# Mutating a minibinder against cysteine dioxygenase

The target is cysteine dioxygenase from Bacillaceae.

Target sequence: MKLIESIKRIFDNIPSYEDVHLVQAVQDLNLTIEDISEYVVEPKELEYGRKVMYKSKDVEVIVVHLPSMAKTLIHDHGVSSGCILIVEGHVLNVLYQLKDKEPCPIYNQAQGFAKNDFFLVKKDTIHMMYNPSTSPTITFHVYSPPLKGGTVYHPPAK

Starting minibinder: RKLKKKFELEIDRDGDSVKLDVEVEARTEDGDIYVELRAPGFRIEVTQDPDGNIDIDVDIDPDFQYLFDELLDVVFKFLREFLKK

In silico complex, binder last:
Amino acid sequence: MKLIESIKRIFDNIPSYEDVHLVQAVQDLNLTIEDISEYVVEPKELEYGRKVMYKSKDVEVIVVHLPSMAKTLIHDHGVSSGCILIVEGHVLNVLYQLKDKEPCPIYNQAQGFAKNDFFLVKKDTIHMMYNPSTSPTITFHVYSPPLKGGTVYHPPAK
Amino acid sequence: RKLKKKFELEIDRDGDSVKLDVEVEARTEDGDIYVELRAPGFRIEVTQDPDGNIDIDVDIDPDFQYLFDELLDVVFKFLREFLKK
């Protein structure tokens, strides 16, 4: 069965799009790097590659390619929540927080993840993903609802 | 194996140059790699286990928050250089 057909079948039949069900659906896919290799794209304007693999009215599935030392922008996800699986490599998930009336978020905490680990983002989560290793990192993202908007933040000024 | 250095770190931001006197220490112990970057006002420690799993511990004063992304790059650059040996 082609992966897109499996994604459609699984995500069209989950009880709801709550975090626990997104995690279970991702685990049920039993992904390998070979399954998603054709969706791994090279960076163009950003330090990372990004390709939408599947989108319905309820979910959006994205493959991200972080080359060695690549960072995403510091960003949130608007109204969406998501589950992020590390398919290959390592990632440092860096969380930020806004202080009242401050225009830029500040570092809060970070956690490392490796192949087959996953982590969640909530609608209020401000984060940056960083590949600190010498090898590529490939991540598989499921968002619900599909991503619409969201904010990109600049690092704090001195 | 062990590395310990003191040096001046120069970070360029939007035409400004920030210079910091820093110390880096890197070592192996039982296959684990430890890299620590420190100065008055911040400390960033990274540990990598033999499977490549990363743990990080950050203590950074508010005055240095704006440099965090650059400091992160520096500490992991030393980790990568240390691994090449």

All structures and effects on binding described here come from modeling, and none has been tested by experiment.

## Step 1: Y66A, F68Y and D69L

With Y66A, F68Y and D69L, the binder is predicted to hold the target far more loosely. All three sites lie on the binder's helix. In the starting design, Y66 rests against target P156, A157 and K158, F68 meets target V94 and Y107, and D69 hydrogen-bonds to target Y96.

The mutations remove a ring, add a hydroxyl and replace a charge with a hydrocarbon. The variant cannot be placed reliably on the target, so its contacts are unknown and no single mutation can be blamed. The starting design remains the current lead.

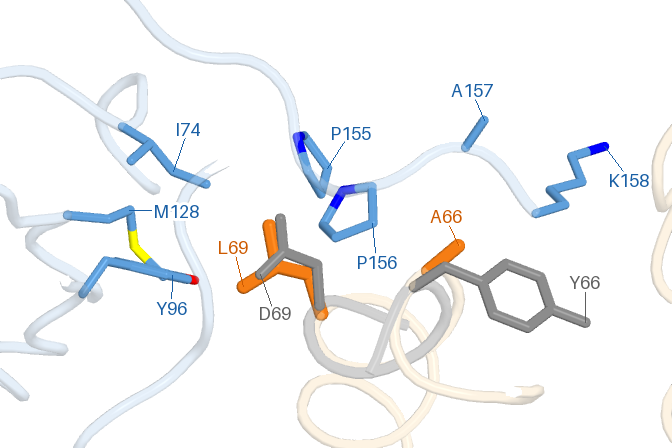
D69L and Y66A near target Y96, M128 and P155 to K158, with old side chains in gray, new ones in orange and target residues in blue. The close-ups each come from a single predicted structure, whose polar contacts are dashed; the discussion ignores those that don't recur across predictions.

## Step 2: V35A

The V35A variant shows poorer predicted binding and is set aside. Position 35, in the binder's third strand, makes no consistent target contact as valine or alanine. Elsewhere, binder I54 gains contact with target P132 and binder K77 with target M69, which does not explain the decline. The smaller side chain may support the binder's own fold less well.

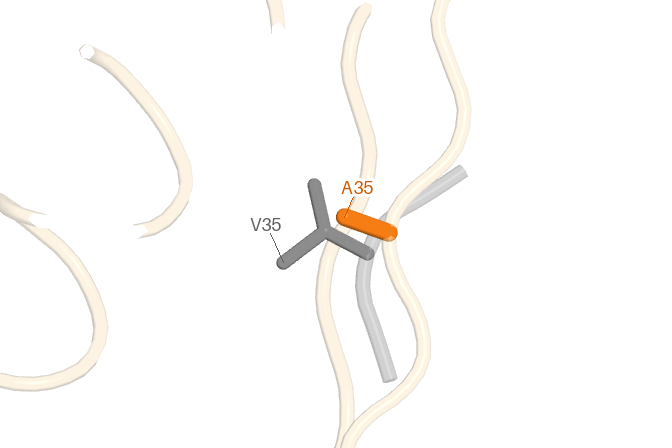
V35A, with no target residue close enough to be drawn.

## Step 3: Q65I

Versus the current lead, Q65I is expected to bind much worse. Q65, on the binder's helix, lies against target I106 and Y107 and hydrogen-bonds to the backbone of Y107. Isoleucine keeps only the contact with I106. Its side chain cannot form hydrogen bonds, which is a likely reason for the loss, and glutamine stays.

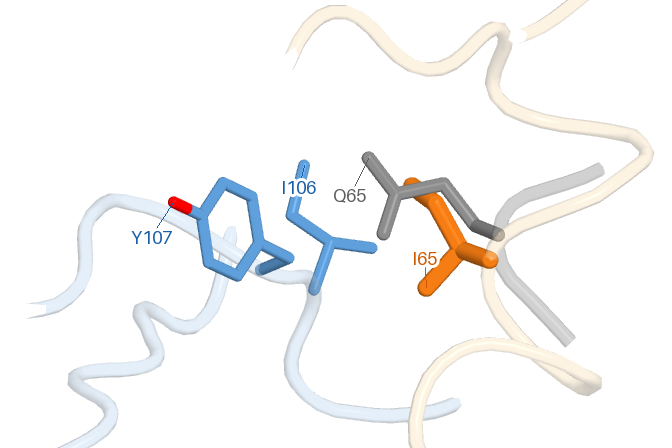
Q65I beside target I106 and Y107.

## Step 4: I56M and D73R

With I56M and D73R, the binder likely ranks below the current lead in affinity. In the binder's fifth strand, I56 touches target L92 and A110, whereas methionine touches L92 and Y107.

On the helix, D73 forms a salt bridge with target K71. Arginine instead pairs with target E47 and hydrogen-bonds to the backbone of target M69, but it also lies against K71, bringing two positive charges together. That repulsion may outweigh the new bonds, although I56M could also contribute. Neither mutation is kept.

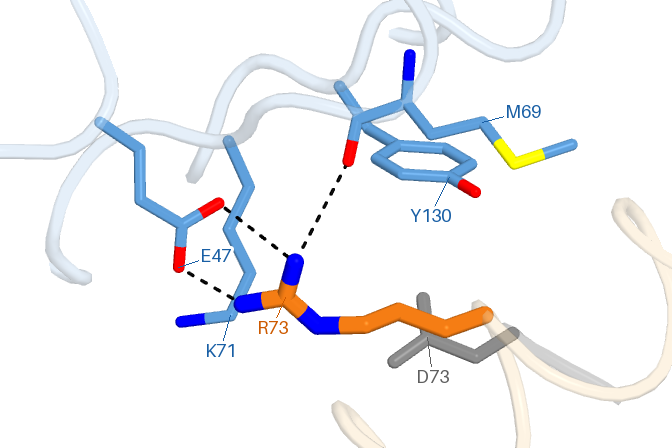
D73R with target E47, M69, K71 and Y130.

## Step 5: F68W, L72M and F76M

Provided F68W, L72M and F76M are present, the binder's modeled hold on the target loosens sharply. These positions form a hydrophobic stripe along the binder's helix. In the current lead, F68 meets target V94 and Y107, while L72 and F76 both meet target L92 and Y130, with F76 also reaching P132.

The replacements are hydrophobic too, yet no dependable bound arrangement emerges. This suggests that shape matters here as well as greasiness. The current lead stands.

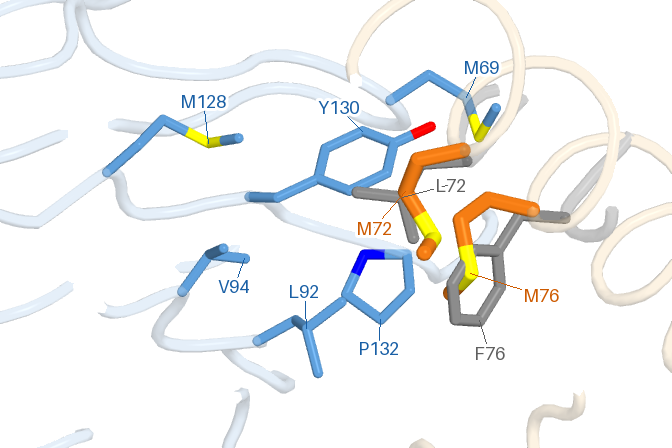
F76M and L72M near target M69, L92, V94, M128, Y130 and P132.

## Step 6: V58D and F76N

The V58D and F76N variant shows far poorer predicted binding. In the binder's fifth strand, aspartate keeps valine's contact with target Y107 and adds a hydrogen bond to it. On the helix, asparagine hydrogen-bonds to target Y130 and the backbone of M69, but gives up phenylalanine's contacts with L92 and P132.

The whole binder shifts. Its Q48 and I54 find new contacts, while Q65 loses its bond to target Y107, Y66 leaves target K158, and L72 leaves target L92. The new hydrogen bonds probably fail to repay the lost hydrophobic contact, and the variant is dropped.

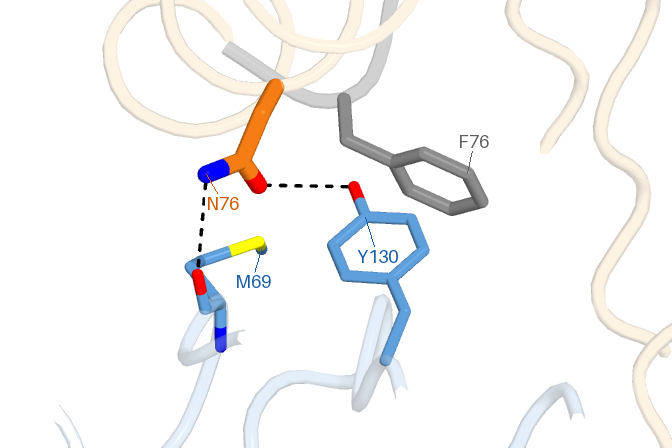
F76N beside target M69 and Y130, with the old binder laid onto the new pose.

## Step 7: Q65N

Versus the current lead, Q65N is computed to bind worse and is not adopted. Asparagine is one carbon shorter than glutamine. It preserves the hydrogen bond to the backbone of target Y107 and the contact with I106, but no longer nestles against Y107. The decline is smaller than with isoleucine, suggesting that the amide does much of the work and that glutamine's length helps.

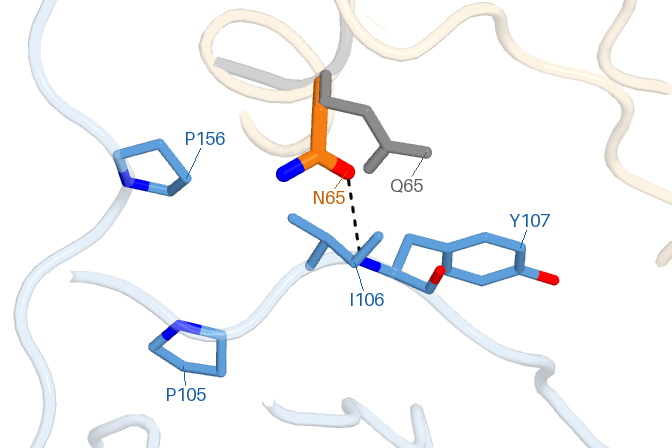
Q65N with target P105, I106, Y107 and P156.

## Step 8: N53Q, F68W and F76V

With N53Q, F68W and F76V, the binder likely ranks far below the current lead in affinity. N53, in the binder's fifth strand, only grazes target H90 and A114, whereas both phenylalanines sit against the target's hydrophobic surface.

The variant has no trustworthy position on the target and is discarded. Tryptophan may crowd target V94 and Y107, or valine may fall short of L92, Y130 and P132. As in step 5, both phenylalanines change together, so their effects cannot be separated.

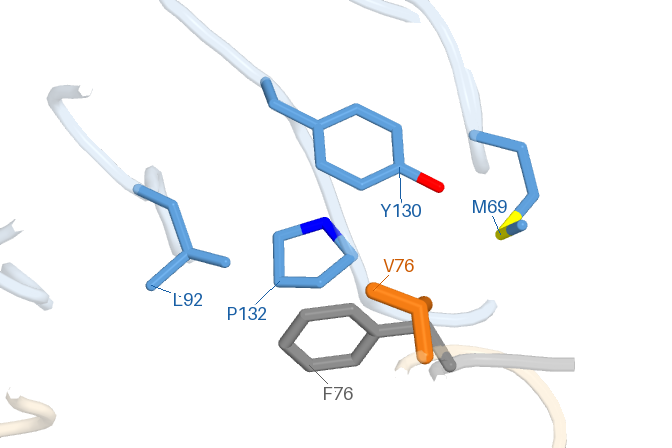
F76V near target M69, L92, Y130 and P132.

## Step 9: G52R, V58F and Y66E

Once G52R, V58F and Y66E are in place, the binder's grip is predicted to weaken greatly. In the current lead, G52 of the fifth strand makes a backbone hydrogen bond with target H90, V58 touches target Y107, and Y66 lies along target P156 to K158.

Arginine and phenylalanine add considerable bulk to the strand, and glutamate replaces a ring with a charge. Any of these could disturb the fit, but the modeled complex is too uncertain to say which. None is carried forward.

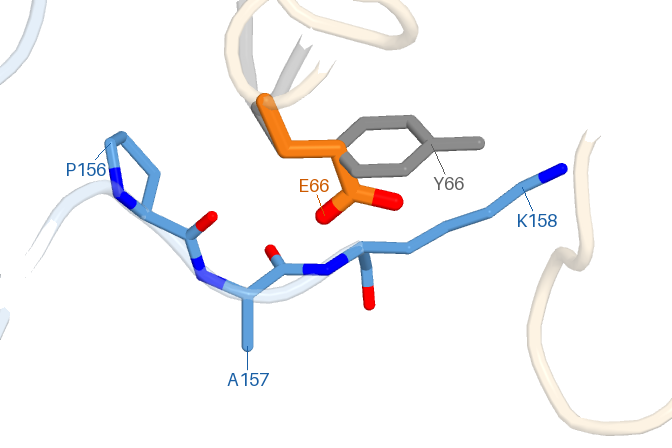
Y66E near target P156, A157 and K158, with the variant laid onto the earlier design's pose.

## Step 10: D69I

The D69I variant shows better predicted binding and becomes the current lead. This helix position gives up its hydrogen bond to target Y96 and instead settles against target K71 and M128.

Methionine and the hydrocarbon stem of lysine both offer nonpolar surface, which plausibly suits isoleucine better than a carboxylate that is costly to pull out of water. The similar D69L in step 1 came with other mutations, so that result says little about this position.

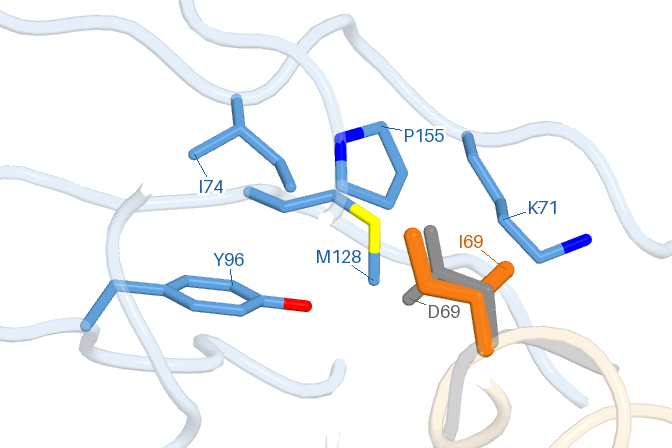
D69I among target K71, I74, Y96, M128 and P155.

## Step 11: Q65M

Versus the current lead, Q65M is expected to bind far worse. Methionine has roughly glutamine's reach and touches both target I106 and Y107, but the hydrogen bond to the Y107 backbone disappears. Both substitutions that remove this bond bring large losses, while asparagine, which keeps it, costs less. The bond thus appears to matter more than added nonpolar contact, and Q65 stays.

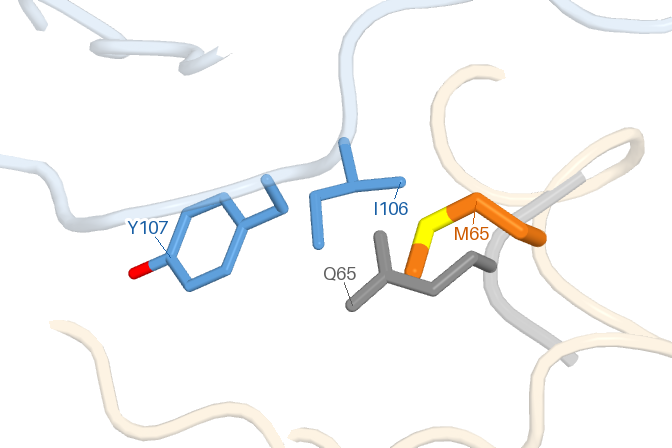
Q65M beside target I106 and Y107.

## Step 12: F68M and R80L

With F68M and R80L, the binder likely falls well below the current lead in affinity. Methionine at 68 still touches target Y107 but loses V94, and binder L72, a helical turn away, loses target Y130. Leucine at 80 retains arginine's contacts with target M69 and T134 and adds S133.

The lost contacts point toward a weakened hydrophobic stripe, though leucine may also be a poor match for the polar serine and threonine. Both mutations are left behind.

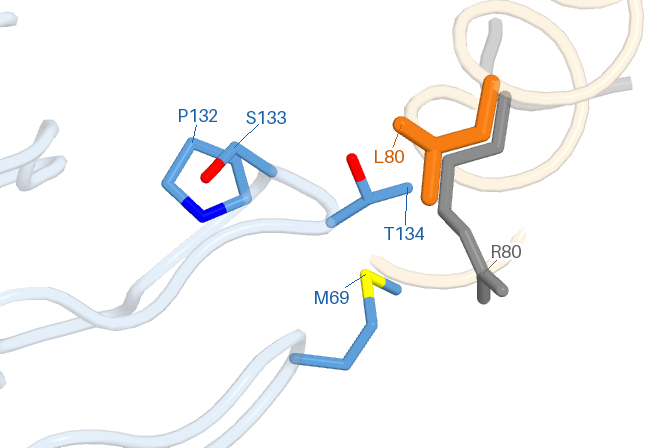
R80L with target M69, P132, S133 and T134.

## Step 13: D51E, P62V and Y66R

Provided D51E, P62V and Y66R are present, the binder's predicted hold loosens. In a binder loop, D51 brushes target H90, while glutamate makes no lasting contact. On the helix, P62 has no regular target partner, and valine only skims target E102.

Arginine at 66 keeps contact with target P156 and K158 and hydrogen-bonds to the backbone of A157. However, it lacks tyrosine's flat ring, and removing proline at 62 may make the helix's beginning less rigid. The cause stays unresolved, and the current lead is unchanged.

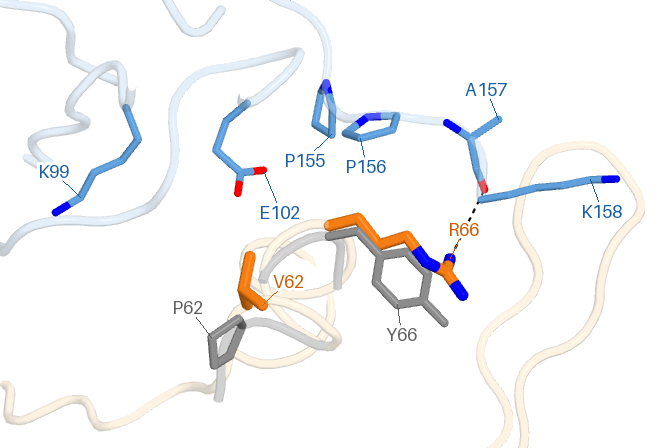
Y66R and P62V with target K99, E102 and P155 to K158.

## Step 14: V58A

The V58A variant shows much poorer computed binding and is not kept. Alanine still touches target Y107, and binder I60, further along the fifth strand, now touches it too, so the contacts alone do not explain the drop. With the surrounding side chains as they stand, removing valine's methyl groups may leave the ring of Y107 less snugly covered.

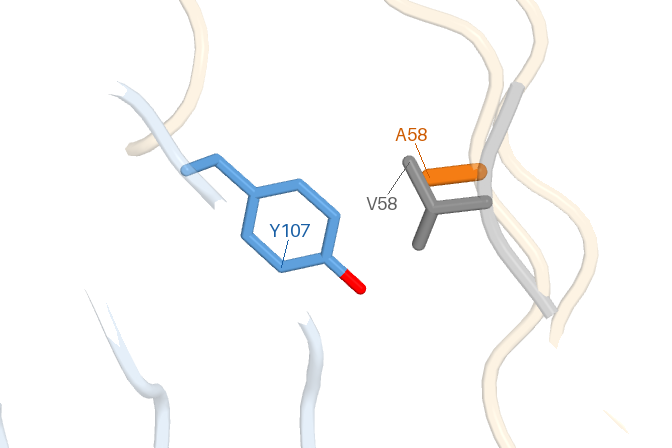
V58A beside target Y107.

## Step 15: R13K and R80N

Versus the current lead, the R13K and R80N variant is predicted to bind better. In the binder's first strand, R13 hydrogen-bonds to the backbone of target P156, while lysine merely brushes P155.

On the helix, asparagine at 80 keeps contact with target T134 and adds a hydrogen bond to the backbone of P132. It leaves target M69, which binder K77 now touches. A short amide seems well suited to this loop's backbone, but neither mutation is tested alone. Both enter the current lead.

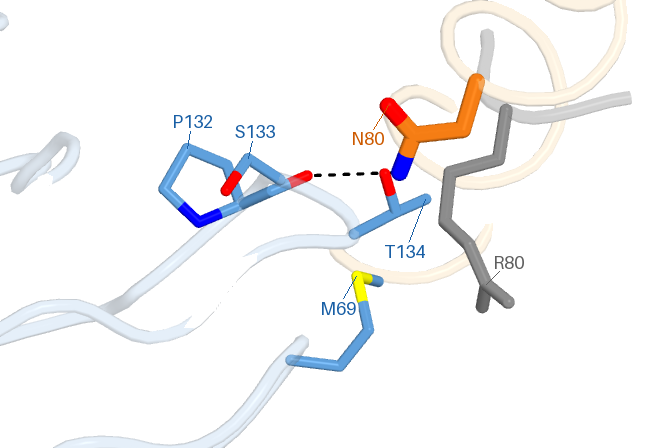
R80N with target M69, P132, S133 and T134.

## Step 16: I54V

With I54V, the binder likely ranks alongside the current lead in affinity. I54, in the binder's fifth strand, makes only glancing contact with target G112 and P132, and valine retains just the touch on G112. Such marginal contact presumably contributes little, and both residues suit a strand. Isoleucine is retained.

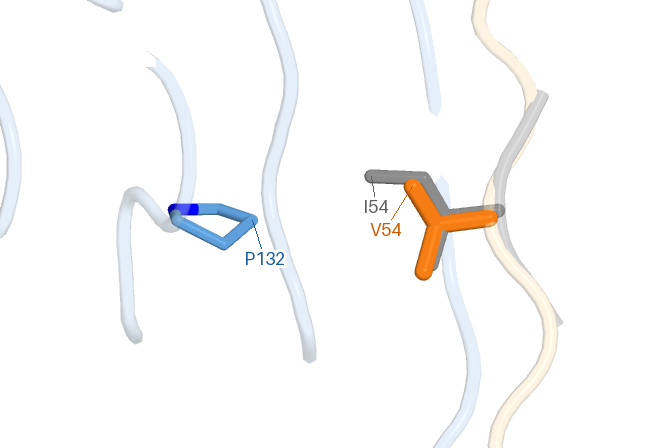
I54V near target P132.

## Step 17: I56F, V58A and K77R

When I56F, V58A and K77R are present, the binder's hold is expected to tighten. Phenylalanine at 56 keeps the contacts with target L92 and A110 and also reaches Y107, which binder A58 and I60 touch as well. Arginine at 77 preserves lysine's contact with target M69, while binder L72 loses target L92.

V58A alone brings a large predicted loss in step 14, so its setting evidently matters. Positions 56 and 58 point to the same side of the strand, and the larger ring may fill space that alanine vacates. This is an inference, since no variant isolates I56F or K77R. All three mutations join the current lead.

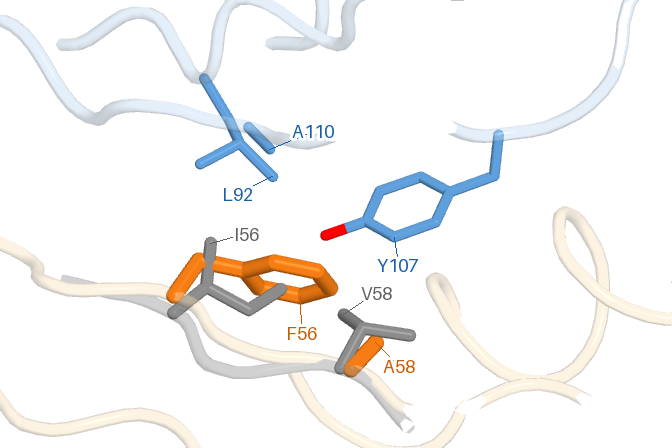
I56F and V58A with target L92, Y107 and A110.

## Step 18: I69Y and L72G

The I69Y and L72G variant shows far poorer predicted binding. In the current lead, I69 touches target K71 and P155, and tyrosine keeps both and adds M128. Glycine at 72, however, loses leucine's contact with target Y130. Binder I54 gains target P132, but binder Q65 leaves target P156 and binder Y66 leaves target A157.

Glycine probably opens a gap and destabilizes the helix, although the bulkier tyrosine may share the blame. Neither mutation is kept.

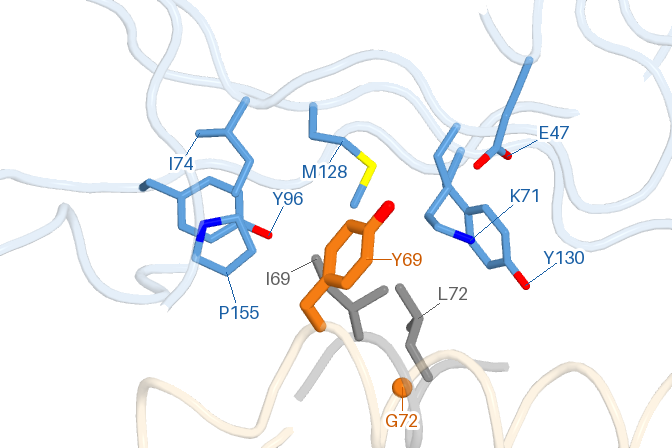
I69Y and L72G among target E47, K71, I74, Y96, M128, Y130 and P155.

## The final design

The best design comes from step 17 and carries R13K, I56F, V58A, D69I, K77R and R80N. It is predicted to bind far better than the starting design, and its interface is modeled with confidence.

Final sequence: RKLKKKFELEIDKDGDSVKLDVEVEARTEDGDIYVELRAPGFRIEVTQDPDGNIDFDADIDPDFQYLFIELLDVVFRFLNEFLKK

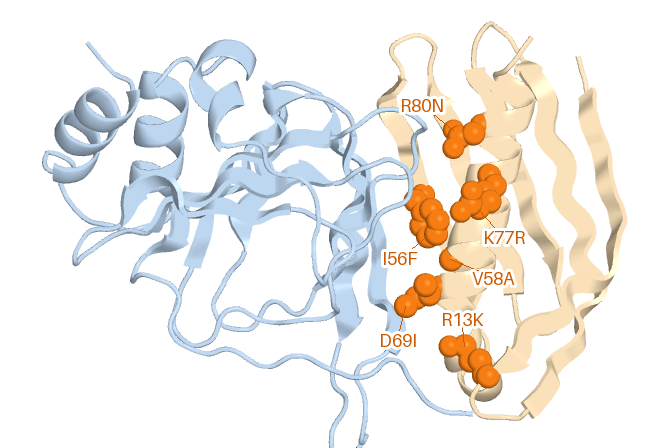
The whole final complex, with the target in pale blue, the binder in pale orange and side chains that differ from the start as orange spheres.

## What this target wants from a binder

The predictions favor closely fitted hydrophobic side chains over the target's strands. On the binder's helix, that means F68 against target V94 and Y107, L72 against Y130, and F76 against L92, Y130 and P132. Position 69 does better with isoleucine than aspartate. On the binder's fifth strand, F56, A58 and I60 gather around target Y107, with alanine favored only in combination.

Around this core, the models favor well-placed polar groups: binder Q65 bonding to the backbone of target Y107, binder N80 to the backbone of target P132, and binder D73 pairing with target K71 and bonding to Y130. Binder Y66 and R77 complete the interface at target A157 and K158 and at M69, respectively.

The predictions argue most directly against a nonpolar or shorter side chain at binder position 65, and against shrinking V58 or V35 alone. Evidence from combined mutations also discourages replacing Y66, F68, L72 or F76, or putting a positive charge at 73 beside target K71.